# Designing a minibinder for a zinc finger DNA binding protein

An arginine reaches from a loop of the target, a zinc finger DNA binding protein from Obtectomera, to meet both backbone and acidic side chains of a 67-residue minibinder. Neighbouring loops, strands and a helix complete the site. Every structure and binding outcome here is computed rather than measured.

Target sequence: MDASMKFMNNQYEDLLKEHATSMEAVRELQKENFMIKSTMSSLKIRLEQLEQQTRSNNVEIQCLPEKKQENLFNIVSDLSKTVGCSLENRDILHCTRIAKLNPEKNRPRSIIVQLASPRIRDQFLASVINFNKANRENKLNTTHLGFTGPKTAIYVMEHLSPTYKSLHAAARLKAKELGYKFVWVRGGKIFLRKAEETEHIMVKNMDILNKLS

Starting binder: EFDFSKVKTPDEFENLFEKFKKAYGGDEDKAFYEFFKMAMKAFKASGDDDDKEDLLDDIYYFFPMYQ

Predicted structure:
Amino acid sequence: MDASMKFMNNQYEDLLKEHATSMEAVRELQKENFMIKSTMSSLKIRLEQLEQQTRSNNVEIQCLPEKKQENLFNIVSDLSKTVGCSLENRDILHCTRIAKLNPEKNRPRSIIVQLASPRIRDQFLASVINFNKANRENKLNTTHLGFTGPKTAIYVMEHLSPTYKSLHAAARLKAKELGYKFVWVRGGKIFLRKAEETEHIMVKNMDILNKLS
Amino acid sequence: EFDFSKVKTPDEFENLFEKFKKAYGGDEDKAFYEFFKMAMKAFKASGDDDDKEDLLDDIYYFFPMYQ
């Protein structure tokens, strides 16, 4: 009689102990899962920052018509003189057209220009901006470079990674939505500031944008 | 009616904005915000990497021009 009740109590106590052990294992796995997710997020941010840093010397030229025997160095040199930023041959380290997966579009492949330093890149970009401001009615286009055929606009911009272009566009949209006065890029990093007297925020990823108020 | 898939240059993107602004019929800043929001939605929905990249470049170049 007493032996049967004793057996049942021992089984119940063993089950409670196994349950407690299992609950602790679940808690430890949940901690590990959280830490793994945090590490992955940090690694993604670092990877995206490194991708942008590799582009720190570069500009991207879009919609410049392709010619079958083009000399990109000469084209970029002529463009630089046109906009008032005389680049020497040693300032232009490399020029290439990007590859596209489906190149059937009418849009010319972008030209990536690697310049000798970020300072030279910034000077060139500033000269293009100033040229377009001074020539509002006739912004940089194919006729400035002596191209025959239709007059089409040519665009020069900072060479950003696709992730950073997307993040920068999202940051501007969020800033407009929430009334942030300042959005800027410096050193491949995206910054927001709500007002002149507040601290800036560095936009490392979309999560930071989603948390803004 | 506002189909970003046919836009092939920043100029065509800007022309599409001008059409939208005219149809919107009011606050230019709000029209710009709504158009920009639609363009970002179209970018996120695009499945073709080349089309995504081209649209993103048009969006990215467009907002400095609005200033």

## The strands and the adjoining helix

The first round tries P10M+L56E. Binder P10 rests on target Y155, while binder L56 lies against target P162, K165 and S166. What is the predicted effect on binding?

Decline, and a steep one: the variant cannot be placed reliably on the target. A charge in leucine's packing site may be costly, as may losing the rigid proline, but this round cannot separate them.

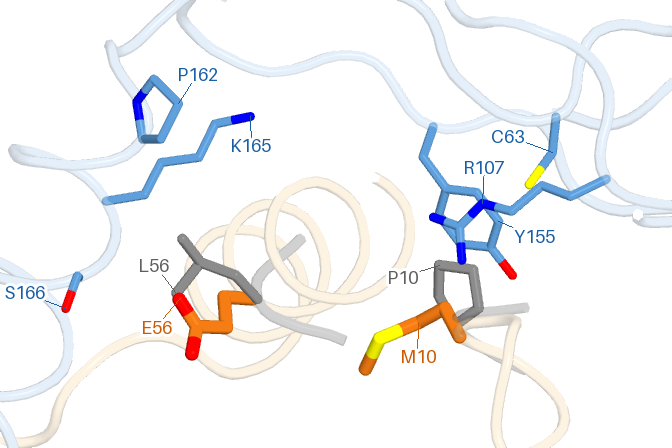
P10M+L56E near target Y155, P162, K165 and S166, with old side chains gray, new ones orange and target residues blue. Only one of the repeated predictions is pictured each time, with dashes for its possible hydrogen bonds; the text goes by what most predictions agree on, which may be fewer bonds.

D57, in the binder's third helix, hydrogen-bonds to target Q62 and pairs with K165, close to the like charge of E60. What is the expected outcome of D57S?

Probably improved binding, and the substitution is kept. Serine hydrogen-bonds to both Q62 and K165, and binder E53 gains a salt bridge to K165. A neutral hydroxyl likely preserves the polar contacts while relieving repulsion from E60.

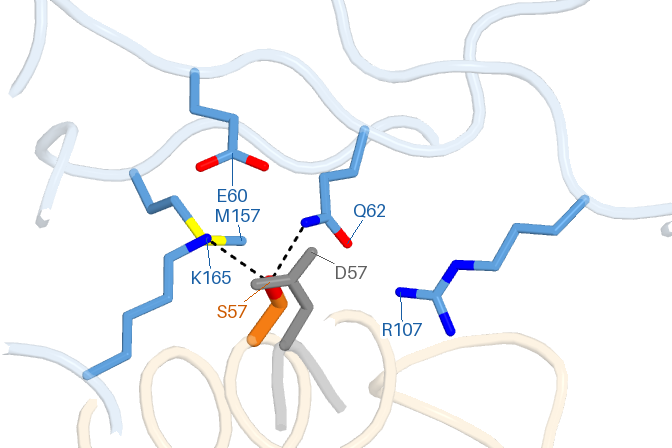
D57S beside target E60, Q62 and K165.

K37, in the binder's second helix, leans on target L173. Is K37Y predicted to bind better than, worse than or the same as the best design so far?

Worse, so lysine stays. Tyrosine touches the same leucine, and the contacts do not explain the loss.

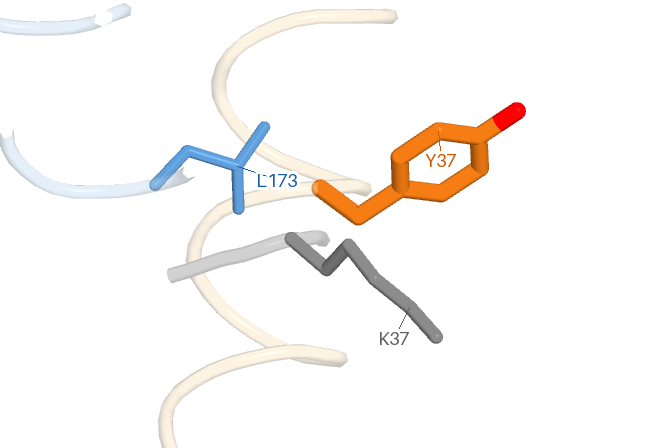
K37Y beside target L173.

E14, in the binder's first helix, makes no lasting contact with the target. Would E14F make the modelled complex more or less stable?

Much less stable, with no dependable binding arrangement, so it is dropped. The cause is presumably indirect: exchanging a charge for a large hydrophobic ring might disturb the binder's own helices.

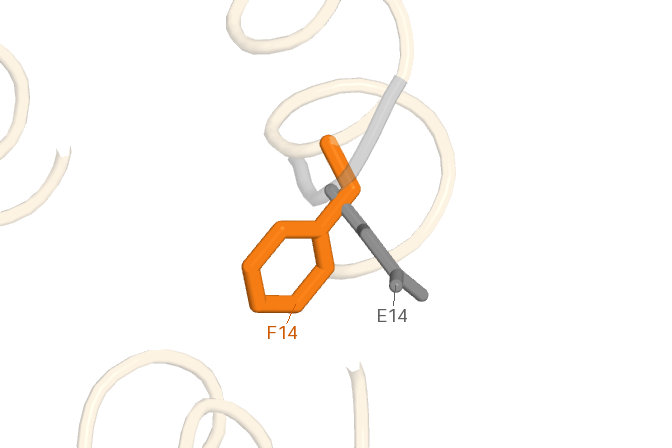
E14F, with no target residue near enough to draw.

## The face of the target helix and its margins

F63, in the binder's third helix, sits against target H168 and R172. How does F63M fare in the prediction against the best design so far?

It fares far better and is carried forward. Methionine lies against target A169, R172 and L173, while binder P10 gains contact with target C63 and R107. A flexible hydrophobic chain may fit this helix face more closely than a rigid ring, letting the whole binder settle.

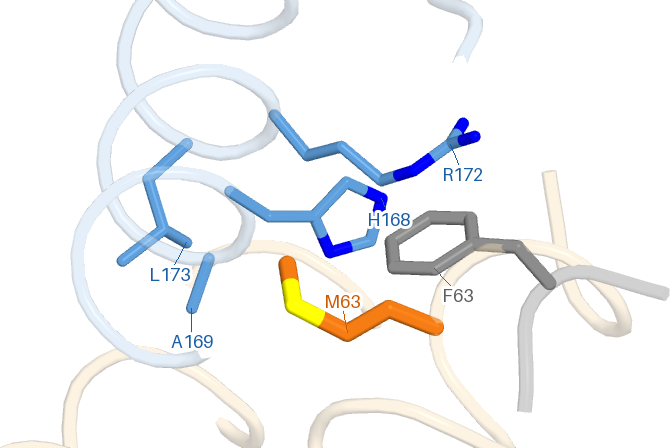
F63M among target H168, A169, R172 and L173.

M40, in the binder's second helix, covers target S166 and A169. How does predicted affinity change with M40N?

It falls sharply, and methionine stays. No trustworthy complex emerges. These small target residues probably need a long nonpolar partner to fill the space above them, and asparagine is short and polar.

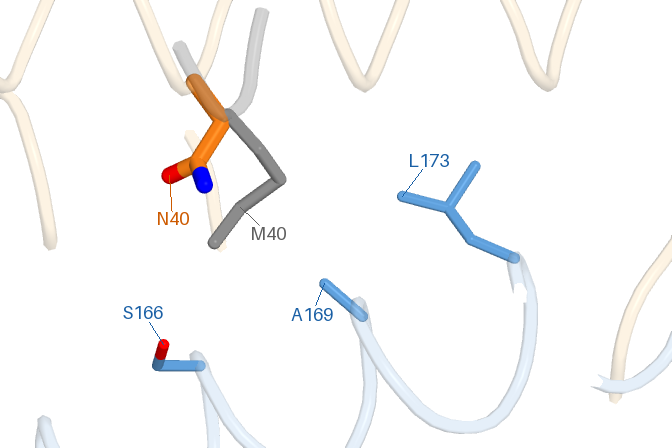
M40N near target S166, A169 and L173.

D11, in the binder's first helix, hydrogen-bonds to target Y155, and F43, in its second, grazes target S166. Which word sums up the predicted effect of D11Q+F43Y on binding?

Improvement, and both substitutions are kept. Q11 only brushes Y155, and Y43 remains at the fringe of S166. The contacts offer no clear explanation, and neither substitution can be credited alone.

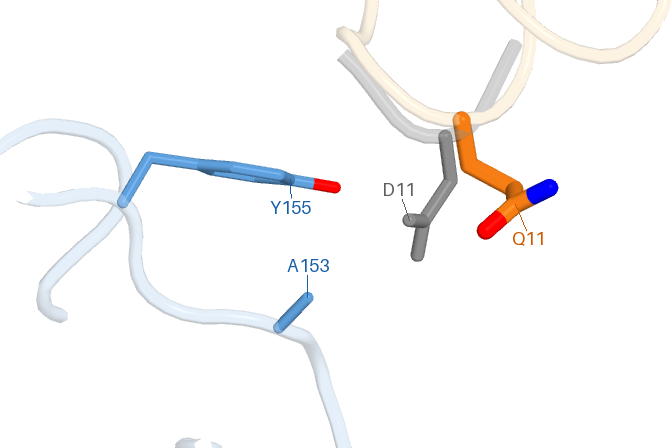
D11Q near target A153 and Y155.

P64, late in the binder's third helix, touches target H168 and R172. What binding outcome is expected from P64R?

Probably unchanged binding, so proline remains. Arginine meets target M157 instead, perhaps trading one modest packing arrangement for another.

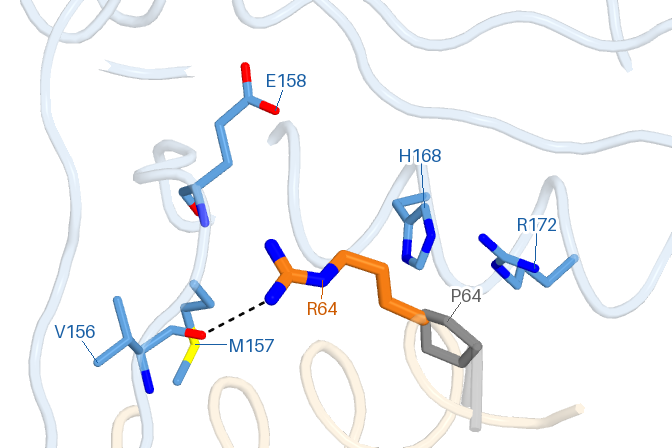
P64R with target M157, H168 and R172.

## The far end of the target helix

T9, in a binder loop, skims target R107, while Y33, in the binder's second helix, rests on target L173 and K176. Should T9V+Y33I bind better than, worse than or the same as the best design so far?

Worse, by prediction, and neither is kept. I33 touches target K176 and E177 but leaves L173. Binder K37 gains a salt bridge to E177, yet binder M40 loses target A169, and binder Y60 loses its hydrogen bond to target E158. These wider losses may matter, though either substitution could cause them.

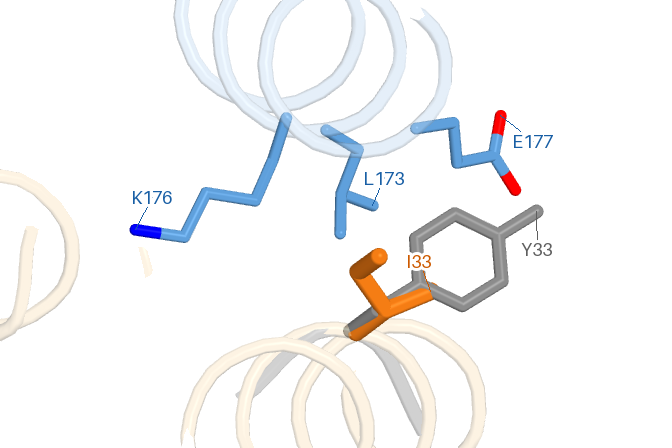
Y33I beside target L173, K176 and E177.

Y33D changes that same binder tyrosine, against target L173 and K176, on its own. Would the modelled complex be more or less stable?

About equally stable, and tyrosine is retained. Aspartate forms a salt bridge with K176, while binder K37 takes up contact with L173. Charge pairing plausibly offsets the lost ring, so this position need not be aromatic.

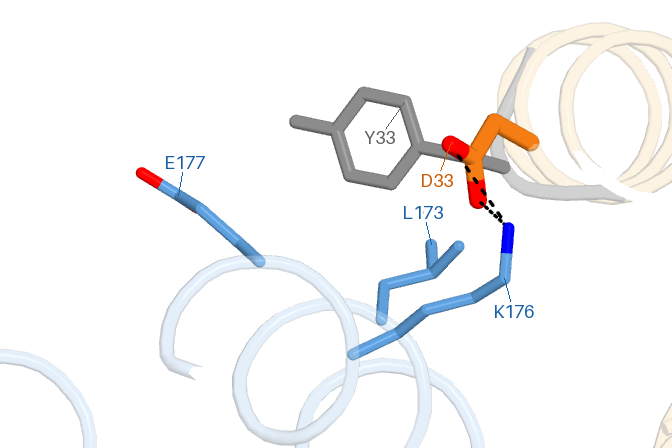
Y33D beside target L173, K176 and E177.

## The basic loop and the centre of the site

D48, in a binder loop, lightly touches target N102, and D58, in the binder's third helix, forms a salt bridge with target R107. How is D48E+D58E predicted to fare against the best design so far?

It fares far worse and is set aside. E58 keeps the salt bridge, but E48 has no persistent contact, the binder shifts, and its P10 leaves target C63 and Y155. Glutamate's extra methylene may preserve the charge pair at the cost of alignment, although neither substitution is isolated.

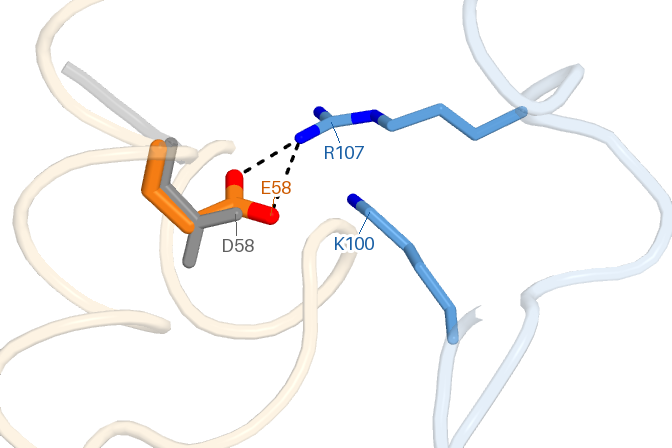
D58E with target K100 and R107.

In the binder's third helix, D51 now has no regular target partner and I59 just reaches target A169. What happens to predicted affinity with D51E+I59L?

It holds steady, and the pair is not adopted. E51 likewise lacks a partner, and L59 only grazes A169. Conservative changes are probably tolerated because both positions engage the target so little.

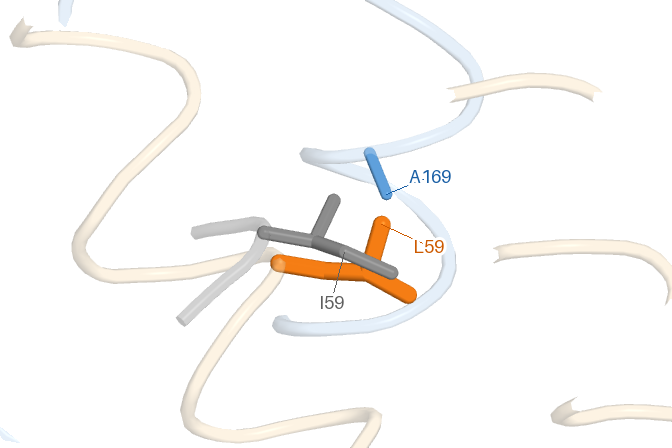
I59L near target A169.

Y60, in the binder's third helix, nestles among target M157, E158, L160, K165 and H168 and hydrogen-bonds to the E158 backbone. What is the predicted binding consequence of Y60F?

None, or nearly so, and tyrosine stays. Phenylalanine keeps the same neighbours without the hydrogen bond, suggesting that the hydroxyl adds little.

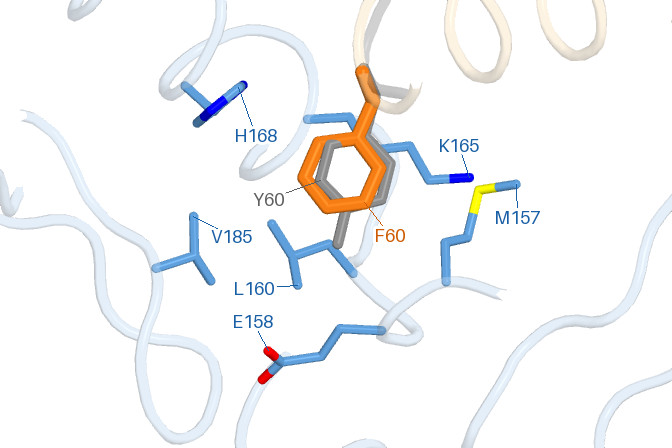
Y60F among target M157, E158, L160, K165 and H168.

Binder P10 lies against target C63, R107 and Y155, and binder D58 pairs with that same arginine. What is the expected outcome of P10M+D58E?

Probably much diminished binding, so both are discarded. M10 touches target Q62, C63 and Y155, and E58 still pairs with R107, but binder S57 loses its hydrogen bond to target K165. Longer side chains may distort this region. Each substitution has now appeared in two large declines, which casts suspicion on both without isolating either.

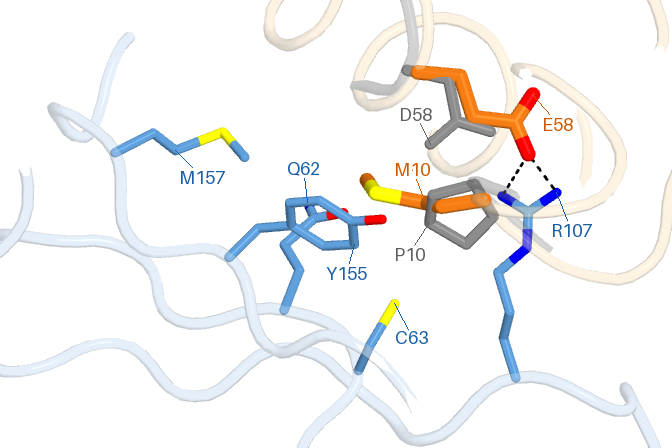
P10M+D58E with target Q62, C63, R107 and Y155.

Y60L replaces the binder ring lodged among target M157, E158, L160, K165 and H168. Is predicted binding better, worse or the same compared with the best design so far?

Worse, so the ring remains. Leucine reaches target K165, H168 and A169 but loses M157, E158 and L160. Since phenylalanine is tolerated, the likely requirement is a ring broad enough to span from strand to helix.

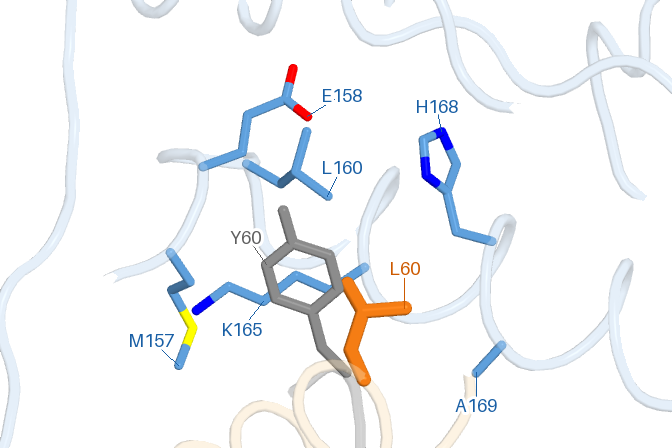
Y60L among target M157, E158, L160, K165, H168 and A169.

Binder S57 hydrogen-bonds to target Q62 and K165, and binder M63 lies on target A169, R172 and L173. If S57D+M63F restores their starting residues, is the modelled complex more or less stable?

Less stable, so serine and methionine stay. D57 regains its salt bridge to K165 but again sits near the negative target E60. F63 touches the same residues as methionine, so any difference there probably lies in the quality of fit. The result agrees with the earlier single substitutions.

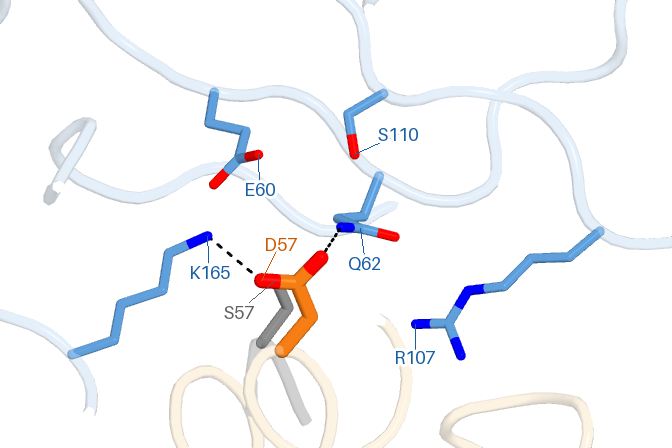
S57D beside target E60, Q62 and K165.

## The whole interface

The best design overall carries D11Q+F43Y+D57S+F63M. It is predicted to bind far better than the start, with a confidently modelled interface.

Final binder: EFDFSKVKTPQEFENLFEKFKKAYGGDEDKAFYEFFKMAMKAYKASGDDDDKEDLLSDIYYFMPMYQ

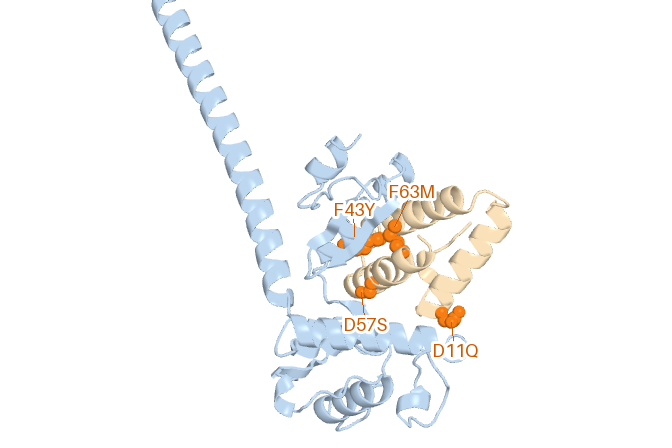
The final complex, with the target pale blue, the binder pale orange and the D11Q+F43Y+D57S+F63M side chains as orange spheres.

The predictions favor an interface carried mainly by the binder's third helix. They prefer an aromatic ring at binder position 60, flexible methionine at 63, and a small neutral hydrogen-bonding residue at 57, near target E60. From the second helix, M40 supplies nonpolar cover for target S166 and A169. Binder Q11 and Y43 are favored as a pair, while position 33 accepts tyrosine or aspartate.

The favored design also keeps binder D54 and D58 against target R107, along with the packing of binder P10 and L56, though the evidence for 10, 56 and 58 comes only from paired substitutions, and 54 is untested. The predictions argue against asparagine at binder position 40, aspartate at 57, leucine at 60, phenylalanine at 14 and tyrosine at 37. More tentatively, they discourage a charge at 56 and longer side chains at 10 and 58.